# Tuning an antibody Fv against a thioesterase-like protein

The target was a fluoroacetyl-CoA-specific thioesterase-like domain-containing protein from a Tissierellia bacterium, and the sequence used may represent one domain of it. The binding site lay across a set of β-strands and their adjoining loops, a surface that mixed hydrophobic, polar and charged side chains.

Target sequence: MDCSAILKLGETVSKEYIVEETDSANHLGNEGITVLSTPAMIKYMELTAAGIVFERVSKKYRPVGTRINIKHINPAPVGEKITVEAVVNRIDGPKVTFDVKVLNKESSVGYGECTFHVVGLDKFRSRF

The binder was an antibody Fv, made of the variable domains of a heavy chain (HC) and a light chain (LC).

Starting design: VH: EVQLLESGGGLVRPGGSLRLSCAASEFTFRNYAMVWVRQAPGKGLEWVSAIYQNGATTYYADSVKSRFTISRDNSKNTLYLQMNSLRAEDTAVYYCARQLKVWQLYLDLWGRGTLVTVSS VL: QSVLTQPPSVSAAPGQKVAVSCSGSSSIIEKYDVSWYQQLPGTAPKLLIYDDNKRPSGIPDRFSGSKSGTSATLGITGLQTGDEADYYCGTFALGNDRGVFGGGTRLTVL

Co-folded model of the target and the binder:
Amino acid sequence: MDCSAILKLGETVSKEYIVEETDSANHLGNEGITVLSTPAMIKYMELTAAGIVFERVSKKYRPVGTRINIKHINPAPVGEKITVEAVVNRIDGPKVTFDVKVLNKESSVGYGECTFHVVGLDKFRSRF
Amino acid sequence: EVQLLESGGGLVRPGGSLRLSCAASEFTFRNYAMVWVRQAPGKGLEWVSAIYQNGATTYYADSVKSRFTISRDNSKNTLYLQMNSLRAEDTAVYYCARQLKVWQLYLDLWGRGTLVTVSS
Amino acid sequence: QSVLTQPPSVSAAPGQKVAVSCSGSSSIIEKYDVSWYQQLPGTAPKLLIYDDNKRPSGIPDRFSGSKSGTSATLGITGLQTGDEADYYCGTFALGNDRGVFGGGTRLTVL
């Protein structure tokens, strides 16, 4: 499916989240480290970027993540708000690359890019 | 050959206005975010402003905020910089540049620049 | 208030190597991607290095980028007289929405 049928270059989507305890990591009983984990930050980046694709494709199609390239540069404490911004920066047929960033207040928590491929479910399921 | 060509520079008095244009050729202009960078005579590069592909999201250096307006017309493959309330410190060569990633400084294609002189 | 600091000049003989430094606060250089630009006399800047250490197509491998702590470095080996130029580092800072350049370094090839 050609992503230019449903997305425009430069289009921006923004979502806010509250960092939950399940978004942080505790290891071996090491309590008190209550900040957004890198995997949870990536989850929110992908949810925000892929969300706009989900809203616009028919039930026959799904966005599948194919590449993530990000930096996690500052903490975001549990209980605080993060803002995730995604910009459609490249479209190449069925592939779309979003530039993504995560802010806590005015501080950049992380940034980079996420790439998705929009696949047909019937084709995908027929491989199994 | 992919190119960016600035025009609209010239001599203007303090308090005056000027509109710069940057014509893009040999690439799909609407696919890229665009940036203005300036360089005062004998000085270094100064980032001025950026605009996303759709023309809606813009950013400005504090030194020009509220006085300069970046815009683009994707049907004409042209980037603009409207400069109002010009000051002597705005004297510079103004470059347009193509940005490959919107949240990283990654300027892979530059114009040859246009000179703006603000003087009595 | 220069966010990125570069030495005003460096020099080396043809065939030698040179390093151009770019220093910033730990919250800038350590965290954000650095790019490097070459400006030959009388010309517009040209991208040499992006993402700290990557070269665009067409840039020879004698140009390299690295980063450690509060400093980024452009390395140039096998110096040629045509490398005589001004070199600028650049990055985004704060909310990743505004660019900043270093003050520039003039390379002289003697």

Residues are numbered sequentially along each chain, without an antibody numbering scheme. All structures and binding effects described here were computed, and none was measured. Each variant was built on the running best, which at first was the starting design.

## 1. LC Leu94Gly

Following LC Leu94Gly, predicted affinity for the target decreased sharply. The leucine, in the third complementarity-determining region of the light chain (CDR-L3), had only grazed target Ser108, yet the glycine variant could not be placed reliably on the target. So slight a contact did not explain the loss, although the flexibility of glycine may have loosened the loop. Leucine was kept.

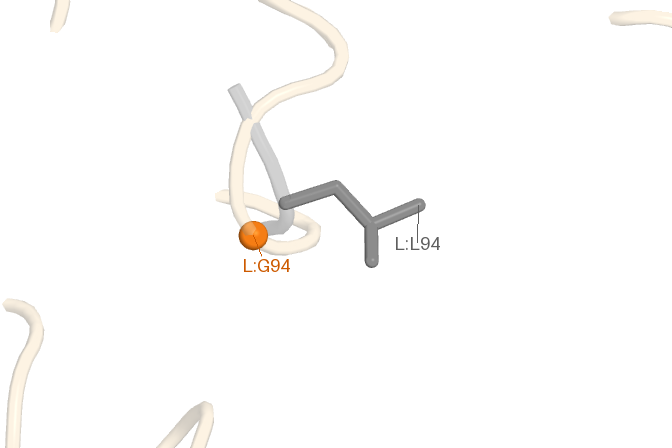
LC Leu94Gly, with no target residue near enough to draw; close-ups show old side chains in gray, new ones in orange and target residues in blue. Here and below, any dashes link polar atoms that lie close in one sampled model; a bond that most other predictions lack is treated as absent in the text.

## 2. HC Tyr52Leu

The replacement HC Tyr52Leu was made in CDR-H2, and the outcome was a large improvement in predicted binding. Both side chains rested against target Val87. The new contacts appeared in the light chain, where LC Tyr32 and the backbone of LC Gly95 formed hydrogen bonds to target Ser108, and the backbone of LC Leu94 bonded to target Lys101. The smaller leucine may have preserved the hydrophobic contact while letting the whole Fv settle more favorably. This variant became the running best.

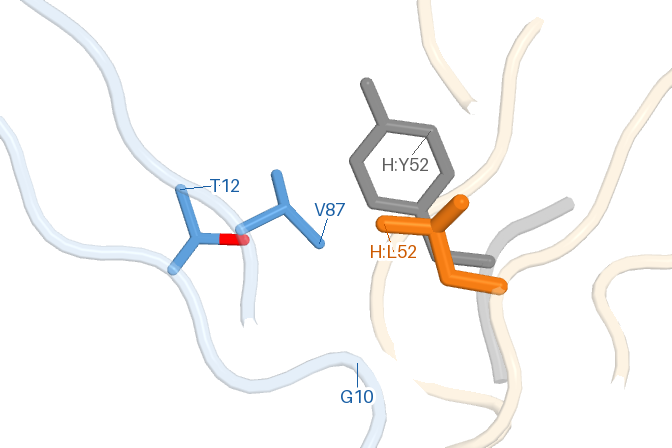
HC Tyr52Leu beside target Gly10, Thr12 and Val87.

## 3. HC Gln53Asn

When HC Gln53Asn was introduced into the running best, predicted binding declined steeply. This CDR-H2 glutamine had lain against target Leu9 and Gly10 while hydrogen bonding to both the backbone and the side chain of target Asn89. With asparagine, no dependable model of the complex emerged. Asparagine carries the same amide on a chain one methylene shorter, which suggested that reach mattered here. Glutamine stayed.

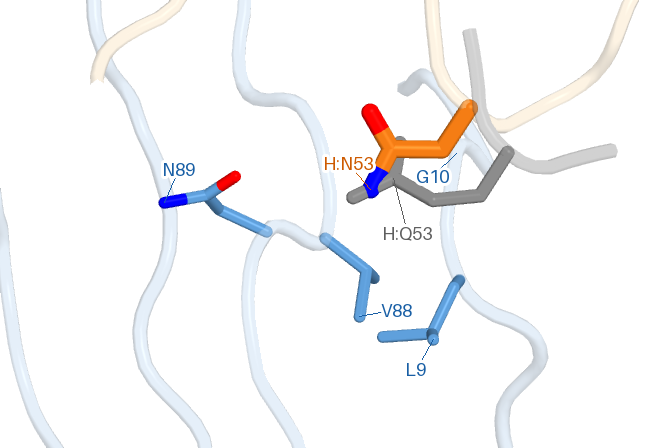
HC Gln53Asn with target Leu9, Gly10, Val88 and Asn89.

## 4. HC Gln53Thr, HC Lys101Tyr and LC Lys31Val

After HC Gln53Thr, HC Lys101Tyr and LC Lys31Val, computed affinity fell far below that of the running best. The variant's position on the target was uncertain, so only the former contacts could be examined.

HC Gln53 had bonded to target Asn89. HC Lys101, in CDR-H3, had formed a salt bridge with target Glu113, though it also lay near the like charge of target Arg90. LC Lys31, in CDR-L1, had made hydrogen bonds to target Asn74 and the backbone of target Ile73, and through its own backbone to target Tyr111. Losing these long polar side chains plausibly weakened several parts of the interface, but their effects could not be separated. All three replacements were discarded.

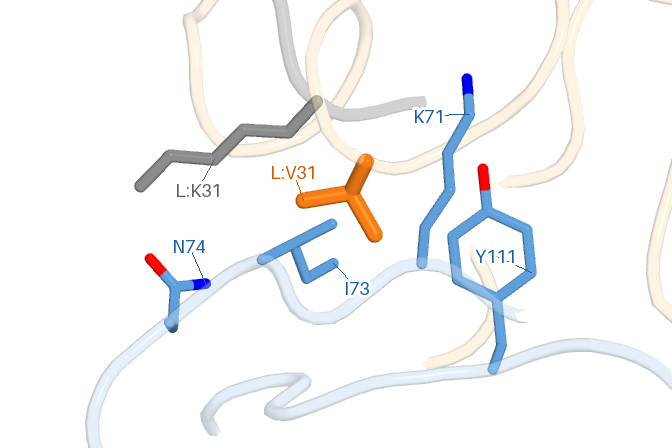
LC Lys31Val, laid onto the earlier design's pose, with target Lys71, Ile73, Asn74 and Tyr111.

## 5. LC Gly95Leu

The binder received LC Gly95Leu in CDR-L3, and the result was an improvement in modelled binding. Glycine had offered a backbone hydrogen bond to target Ser108, whereas leucine packed against target Glu106 and Ser107. Elsewhere, LC Tyr32 lost its contact with target Tyr111. Even polar residues present carbon atoms for packing, and the surface covered by leucine may have outweighed what was given up. The replacement was carried forward.

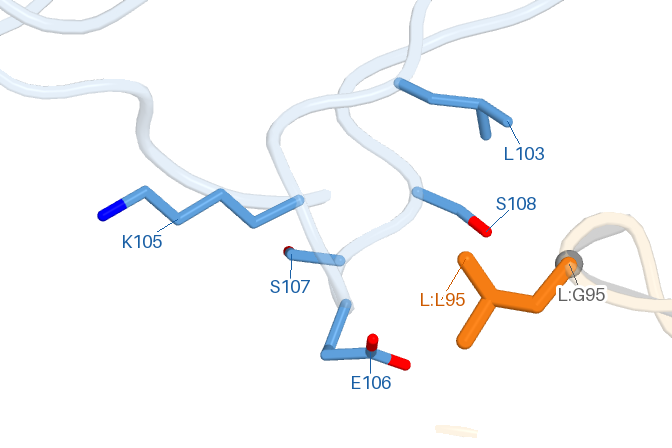
LC Gly95Leu near target Leu103, Lys105, Glu106, Ser107 and Ser108.

## 6. HC Tyr32Leu, LC Lys31Arg and LC Leu94Glu

When HC Tyr32Leu, LC Lys31Arg and LC Leu94Glu were introduced together, predicted binding declined greatly. HC position 32 had no lasting target contact with either side chain. LC Arg31 preserved most of the lysine's interactions but lacked the hydrogen bond to the backbone of target Ile73.

LC Leu94 had by now packed against target Ser108 and Tyr111, with a backbone bond to target Lys101, whereas glutamate merely brushed target residues 106 to 108. Some contacts formed elsewhere, but the salt bridge from HC Lys101 to target Glu113 disappeared, as did the bond from HC Gln53 to the backbone of target Asn89. Placing a charge at a packing position was one plausible cause, though it was not tested alone. The variant was set aside.

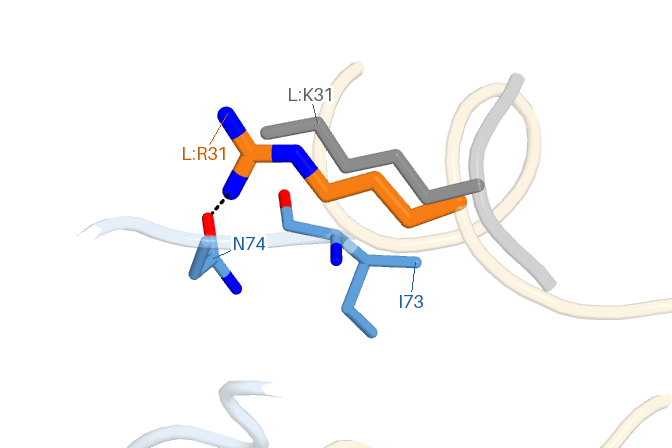
LC Lys31Arg beside target Ile73 and Asn74.

## 7. HC Leu52Ile

Relative to the running best, predicted affinity decreased after HC Leu52Ile. Leucine had contacted target Val87, but isoleucine lay against target Gly10 instead. HC Gln53 lost its own packing on that glycine, HC Val102 lost contact with target Asn89, and the LC Leu94 backbone no longer bonded to target Lys101. Because the two residues are isomers, shape was the likely cause: isoleucine branches closer to the backbone and may have fitted this space less well. Leucine was retained.

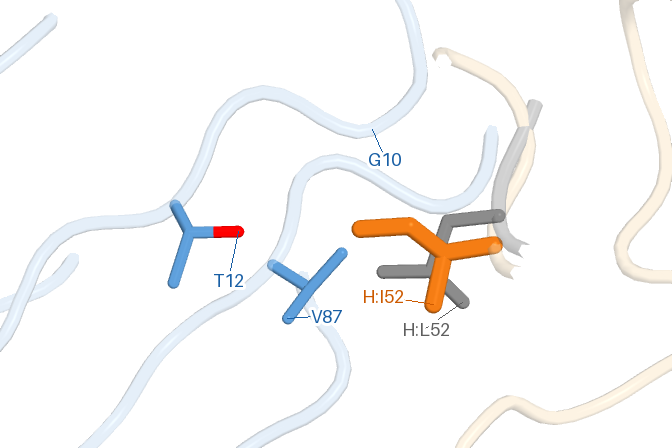
HC Leu52Ile with target Gly10, Thr12 and Val87.

## 8. HC Trp103Met

HC Trp103Met was made in CDR-H3, and the outcome was a decline in computed binding. Tryptophan had spread across target Glu85, Val87, Asp99, Val100 and Lys101. Methionine held target residues 99 to 101 but no longer reached the other strand. Its neighbors HC Val102 and HC Gln104 also lost their packing on target Asn89 and Tyr111, respectively. A narrow, flexible chain apparently covered this surface less effectively than a broad ring. The running best was unchanged.

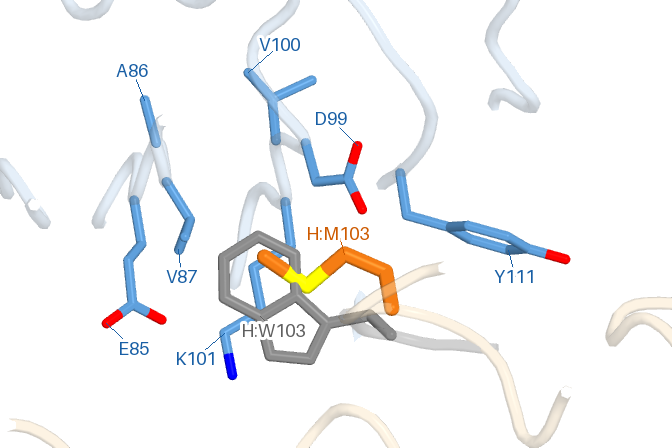
HC Trp103Met among target Glu85, Val87, Asp99, Val100, Lys101 and Tyr111.

## 9. HC Asn31Gln

When HC Asn31Gln was introduced into CDR-H1, predicted binding held about steady. Both amides leaned on target Leu9, and the added methylene brought no new interaction. Asparagine remained.

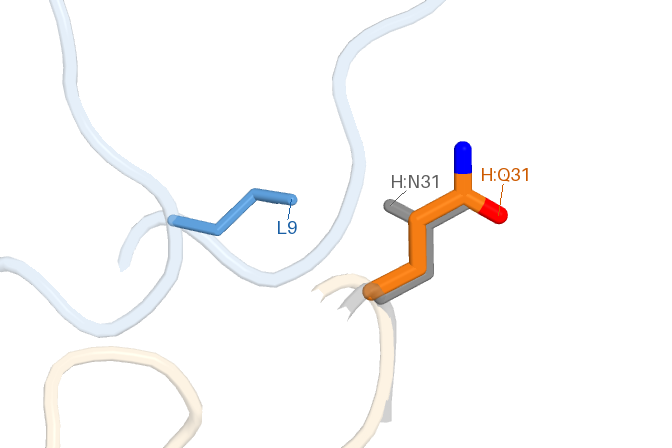
HC Asn31Gln next to target Leu9.

## 10. LC Asp33Ser

Modelled affinity was roughly maintained following LC Asp33Ser in CDR-L1. Aspartate had formed a salt bridge with target Lys71 and had both packed against and hydrogen bonded to target Tyr111. Serine lost the charge and the packing but made hydrogen bonds to both residues. Meanwhile LC Asp51, in CDR-L2, gained a salt bridge to target Lys71, which may have compensated. The replacement was not adopted.

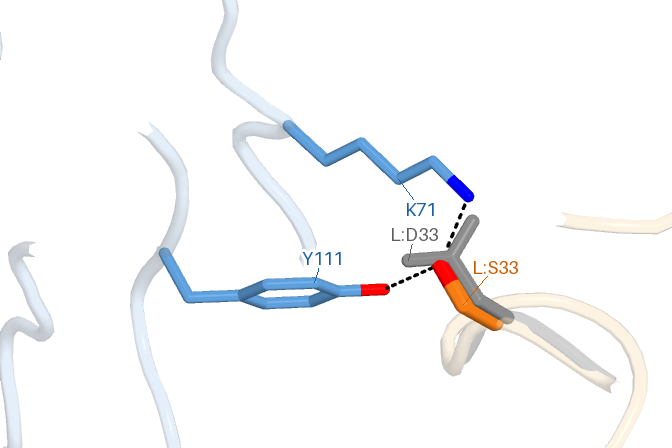
LC Asp33Ser with target Lys71 and Tyr111.

## 11. HC Val102Ile

The replacement HC Val102Ile was made in CDR-H3, with essentially no change in predicted binding. Like valine, isoleucine sat against target Val87, Asn89 and Asp99 and made a backbone hydrogen bond to that aspartate. HC Gln104 lost its packing on target Tyr111 without evident net cost. Either β-branched hydrophobic residue seemed to suit the position, and valine was kept.

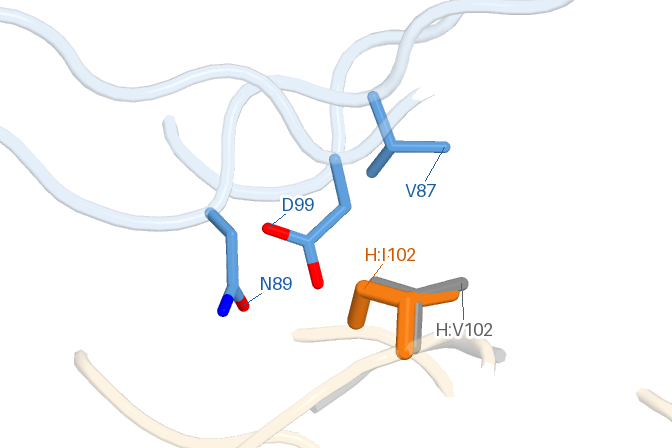
HC Val102Ile beside target Val87, Asn89 and Asp99.

## 12. HC Leu52Phe, HC Lys101His and LC Leu94Met

When HC Leu52Phe, HC Lys101His and LC Leu94Met were introduced, computed binding declined. HC Phe52 still touched target Val87, and LC Met94 reproduced the leucine's contacts. HC His101 exchanged the salt bridge with target Glu113 for packing and a hydrogen bond with target Asp99. Among other shifts, CDR-H1 left target Leu9 for target Arg90, and LC Tyr32 lost its bond to target Ser108. The missing salt bridge or the return of an aromatic ring to HC position 52 could have contributed, but neither was isolated. None of the replacements was kept.

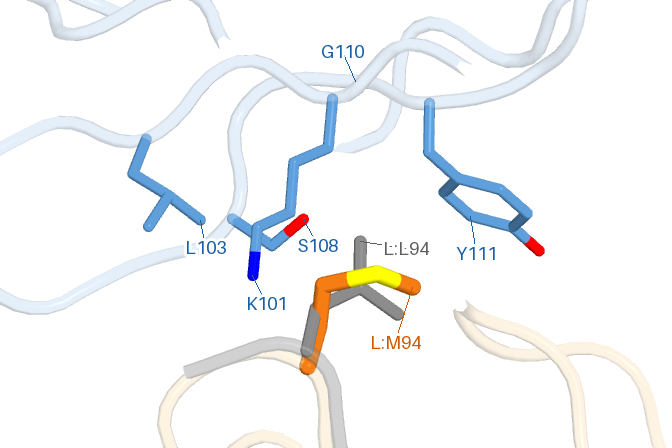
LC Leu94Met with target Lys101, Leu103, Ser108, Gly110 and Tyr111.

## 13. HC Asn31Phe, HC Val102Arg and LC Asp33Trp

Following HC Asn31Phe, HC Val102Arg and LC Asp33Trp, predicted affinity decreased sharply. HC Phe31 stayed on target Leu9. HC Arg102 held on to target Asp99 but lost the valine's packing against target Val87 and Asn89. LC Trp33 spread over target Asn69, Ile70, Lys71, Tyr111 and Gly112, giving up the aspartate's salt bridge and side-chain hydrogen bond. The wider coverage did not rescue the variant, perhaps because a compact hydrophobic contact and a charge pair had both been removed. The running best stood.

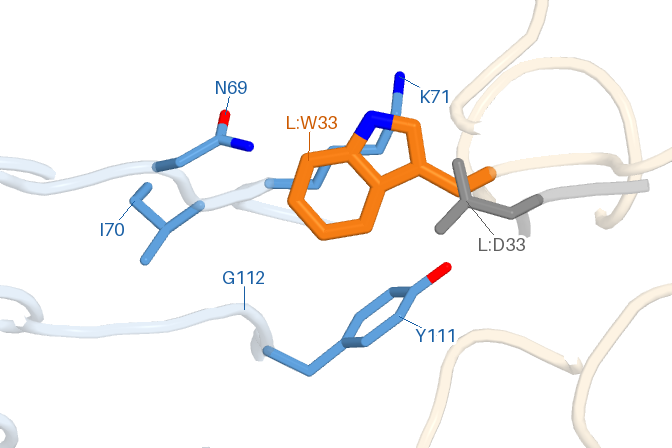
LC Asp33Trp among target Asn69, Ile70, Lys71, Tyr111 and Gly112.

## 14. HC Trp103Phe, HC Tyr106Gln and LC Ala93Leu

The binder received HC Trp103Phe, HC Tyr106Gln and LC Ala93Leu, and the outcome was an improvement in predicted binding. Unlike methionine, phenylalanine covered all the target residues that tryptophan had, consistent with a preference for a flat ring. HC position 106 and LC position 93 made no persistent target contact before or after, though they may have influenced the shapes of CDR-H3 and CDR-L3. LC Leu94 gained packing on target Lys101, while LC Lys31 lost its bond to target Asn74. No single replacement could be credited, and all three were carried forward.

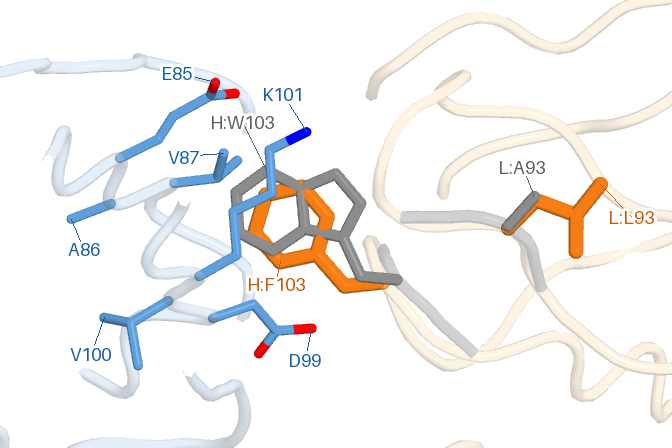
HC Trp103Phe and LC Ala93Leu with target Glu85, Ala86, Val87, Asp99, Val100 and Lys101.

## 15. HC Asn31Arg

When HC Asn31Arg was introduced into the running best, modelled binding held roughly steady. Arginine rested on target Leu9, as asparagine had, and its charge found no partner on the target. It was not retained.

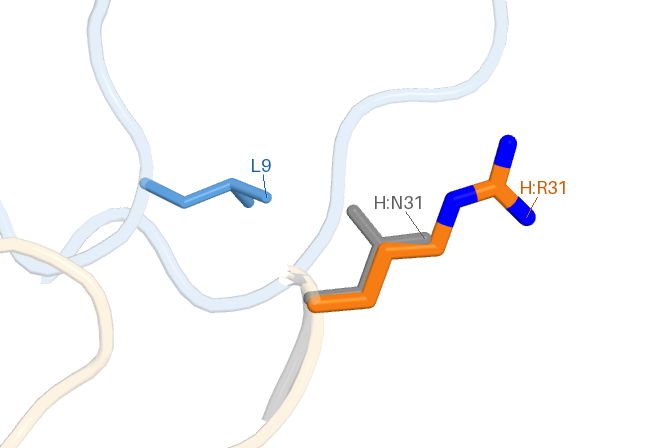
HC Asn31Arg beside target Leu9.

## 16. HC Asn31Phe

Predicted affinity was about the same after HC Asn31Phe alone. The ring took over the asparagine's contact with target Leu9 without evident benefit, so this position appeared tolerant of very different side chains. The result also suggested that the loss in variant 13 arose from one or both of its other replacements, although the running best had changed since then. Asparagine again stayed.

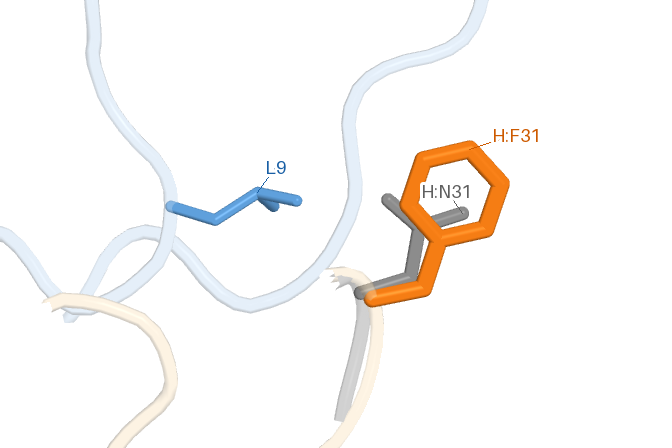
HC Asn31Phe next to target Leu9.

## 17. HC Thr57Ser

HC Thr57Ser was made in CDR-H2, and the outcome was no appreciable change in computed binding. Both residues only skimmed target Gly10 and Thr12, so the methyl group of the binder's threonine probably contributed little. Threonine was kept.

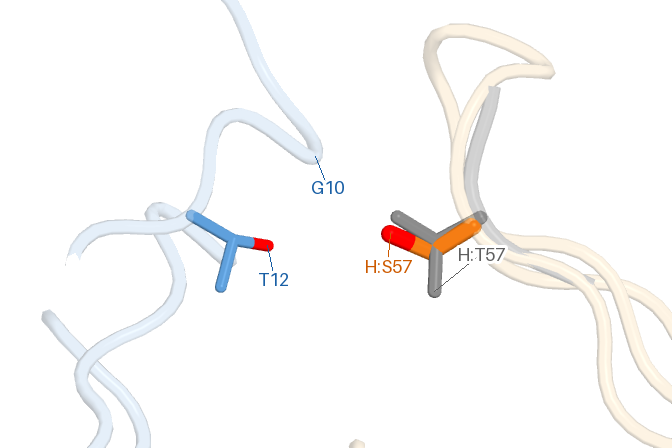
HC Thr57Ser near target Gly10 and Thr12.

## The final design and what the target favors

The overall best was variant 14, which was predicted to bind far better than the starting design and had a confidently modelled interface. It carried HC Tyr52Leu, HC Trp103Phe, HC Tyr106Gln, LC Ala93Leu and LC Gly95Leu.

Final design: VH: EVQLLESGGGLVRPGGSLRLSCAASEFTFRNYAMVWVRQAPGKGLEWVSAILQNGATTYYADSVKSRFTISRDNSKNTLYLQMNSLRAEDTAVYYCARQLKVFQLQLDLWGRGTLVTVSS VL: QSVLTQPPSVSAAPGQKVAVSCSGSSSIIEKYDVSWYQQLPGTAPKLLIYDDNKRPSGIPDRFSGSKSGTSATLGITGLQTGDEADYYCGTFLLLNDRGVFGGGTRLTVL

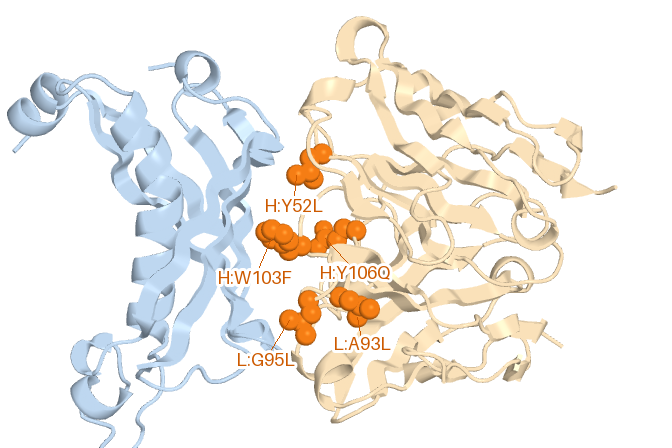
The whole final complex, with the target in pale blue, the binder in pale orange and the side chains that differ from the start as orange spheres.

The predictions favored a closely fitted hydrophobic cluster around target Val87, with leucine at HC 52, valine or isoleucine at HC 102 and an aromatic ring at HC 103. In the light chain, they favored leucine at LC 95 against target Glu106 and Ser107, beside a hydrophobic LC 94 lying on target Lys101, Ser108 and Tyr111.

Polar contacts completed the favored interface. Glutamine at HC 53 reached target Asn89, and acidic residues at LC 33, 51 and 52 paired with target Lys71, although serine also served at LC 33. Lysines at HC 101 and LC 31 engaged target Glu113 and the backbone of target Ile73, respectively, but were replaced only in combinations, so their importance was less certain. HC 31 and HC 57 tolerated the single replacements tried.

The predictions argued against shortening HC 53, placing tyrosine or isoleucine at HC 52, exchanging the HC 103 ring for methionine, and putting glycine at LC 94. More tentatively, because the evidence came from combined replacements, they disfavored a charged side chain at HC 102 or LC 94 and tryptophan at LC 33.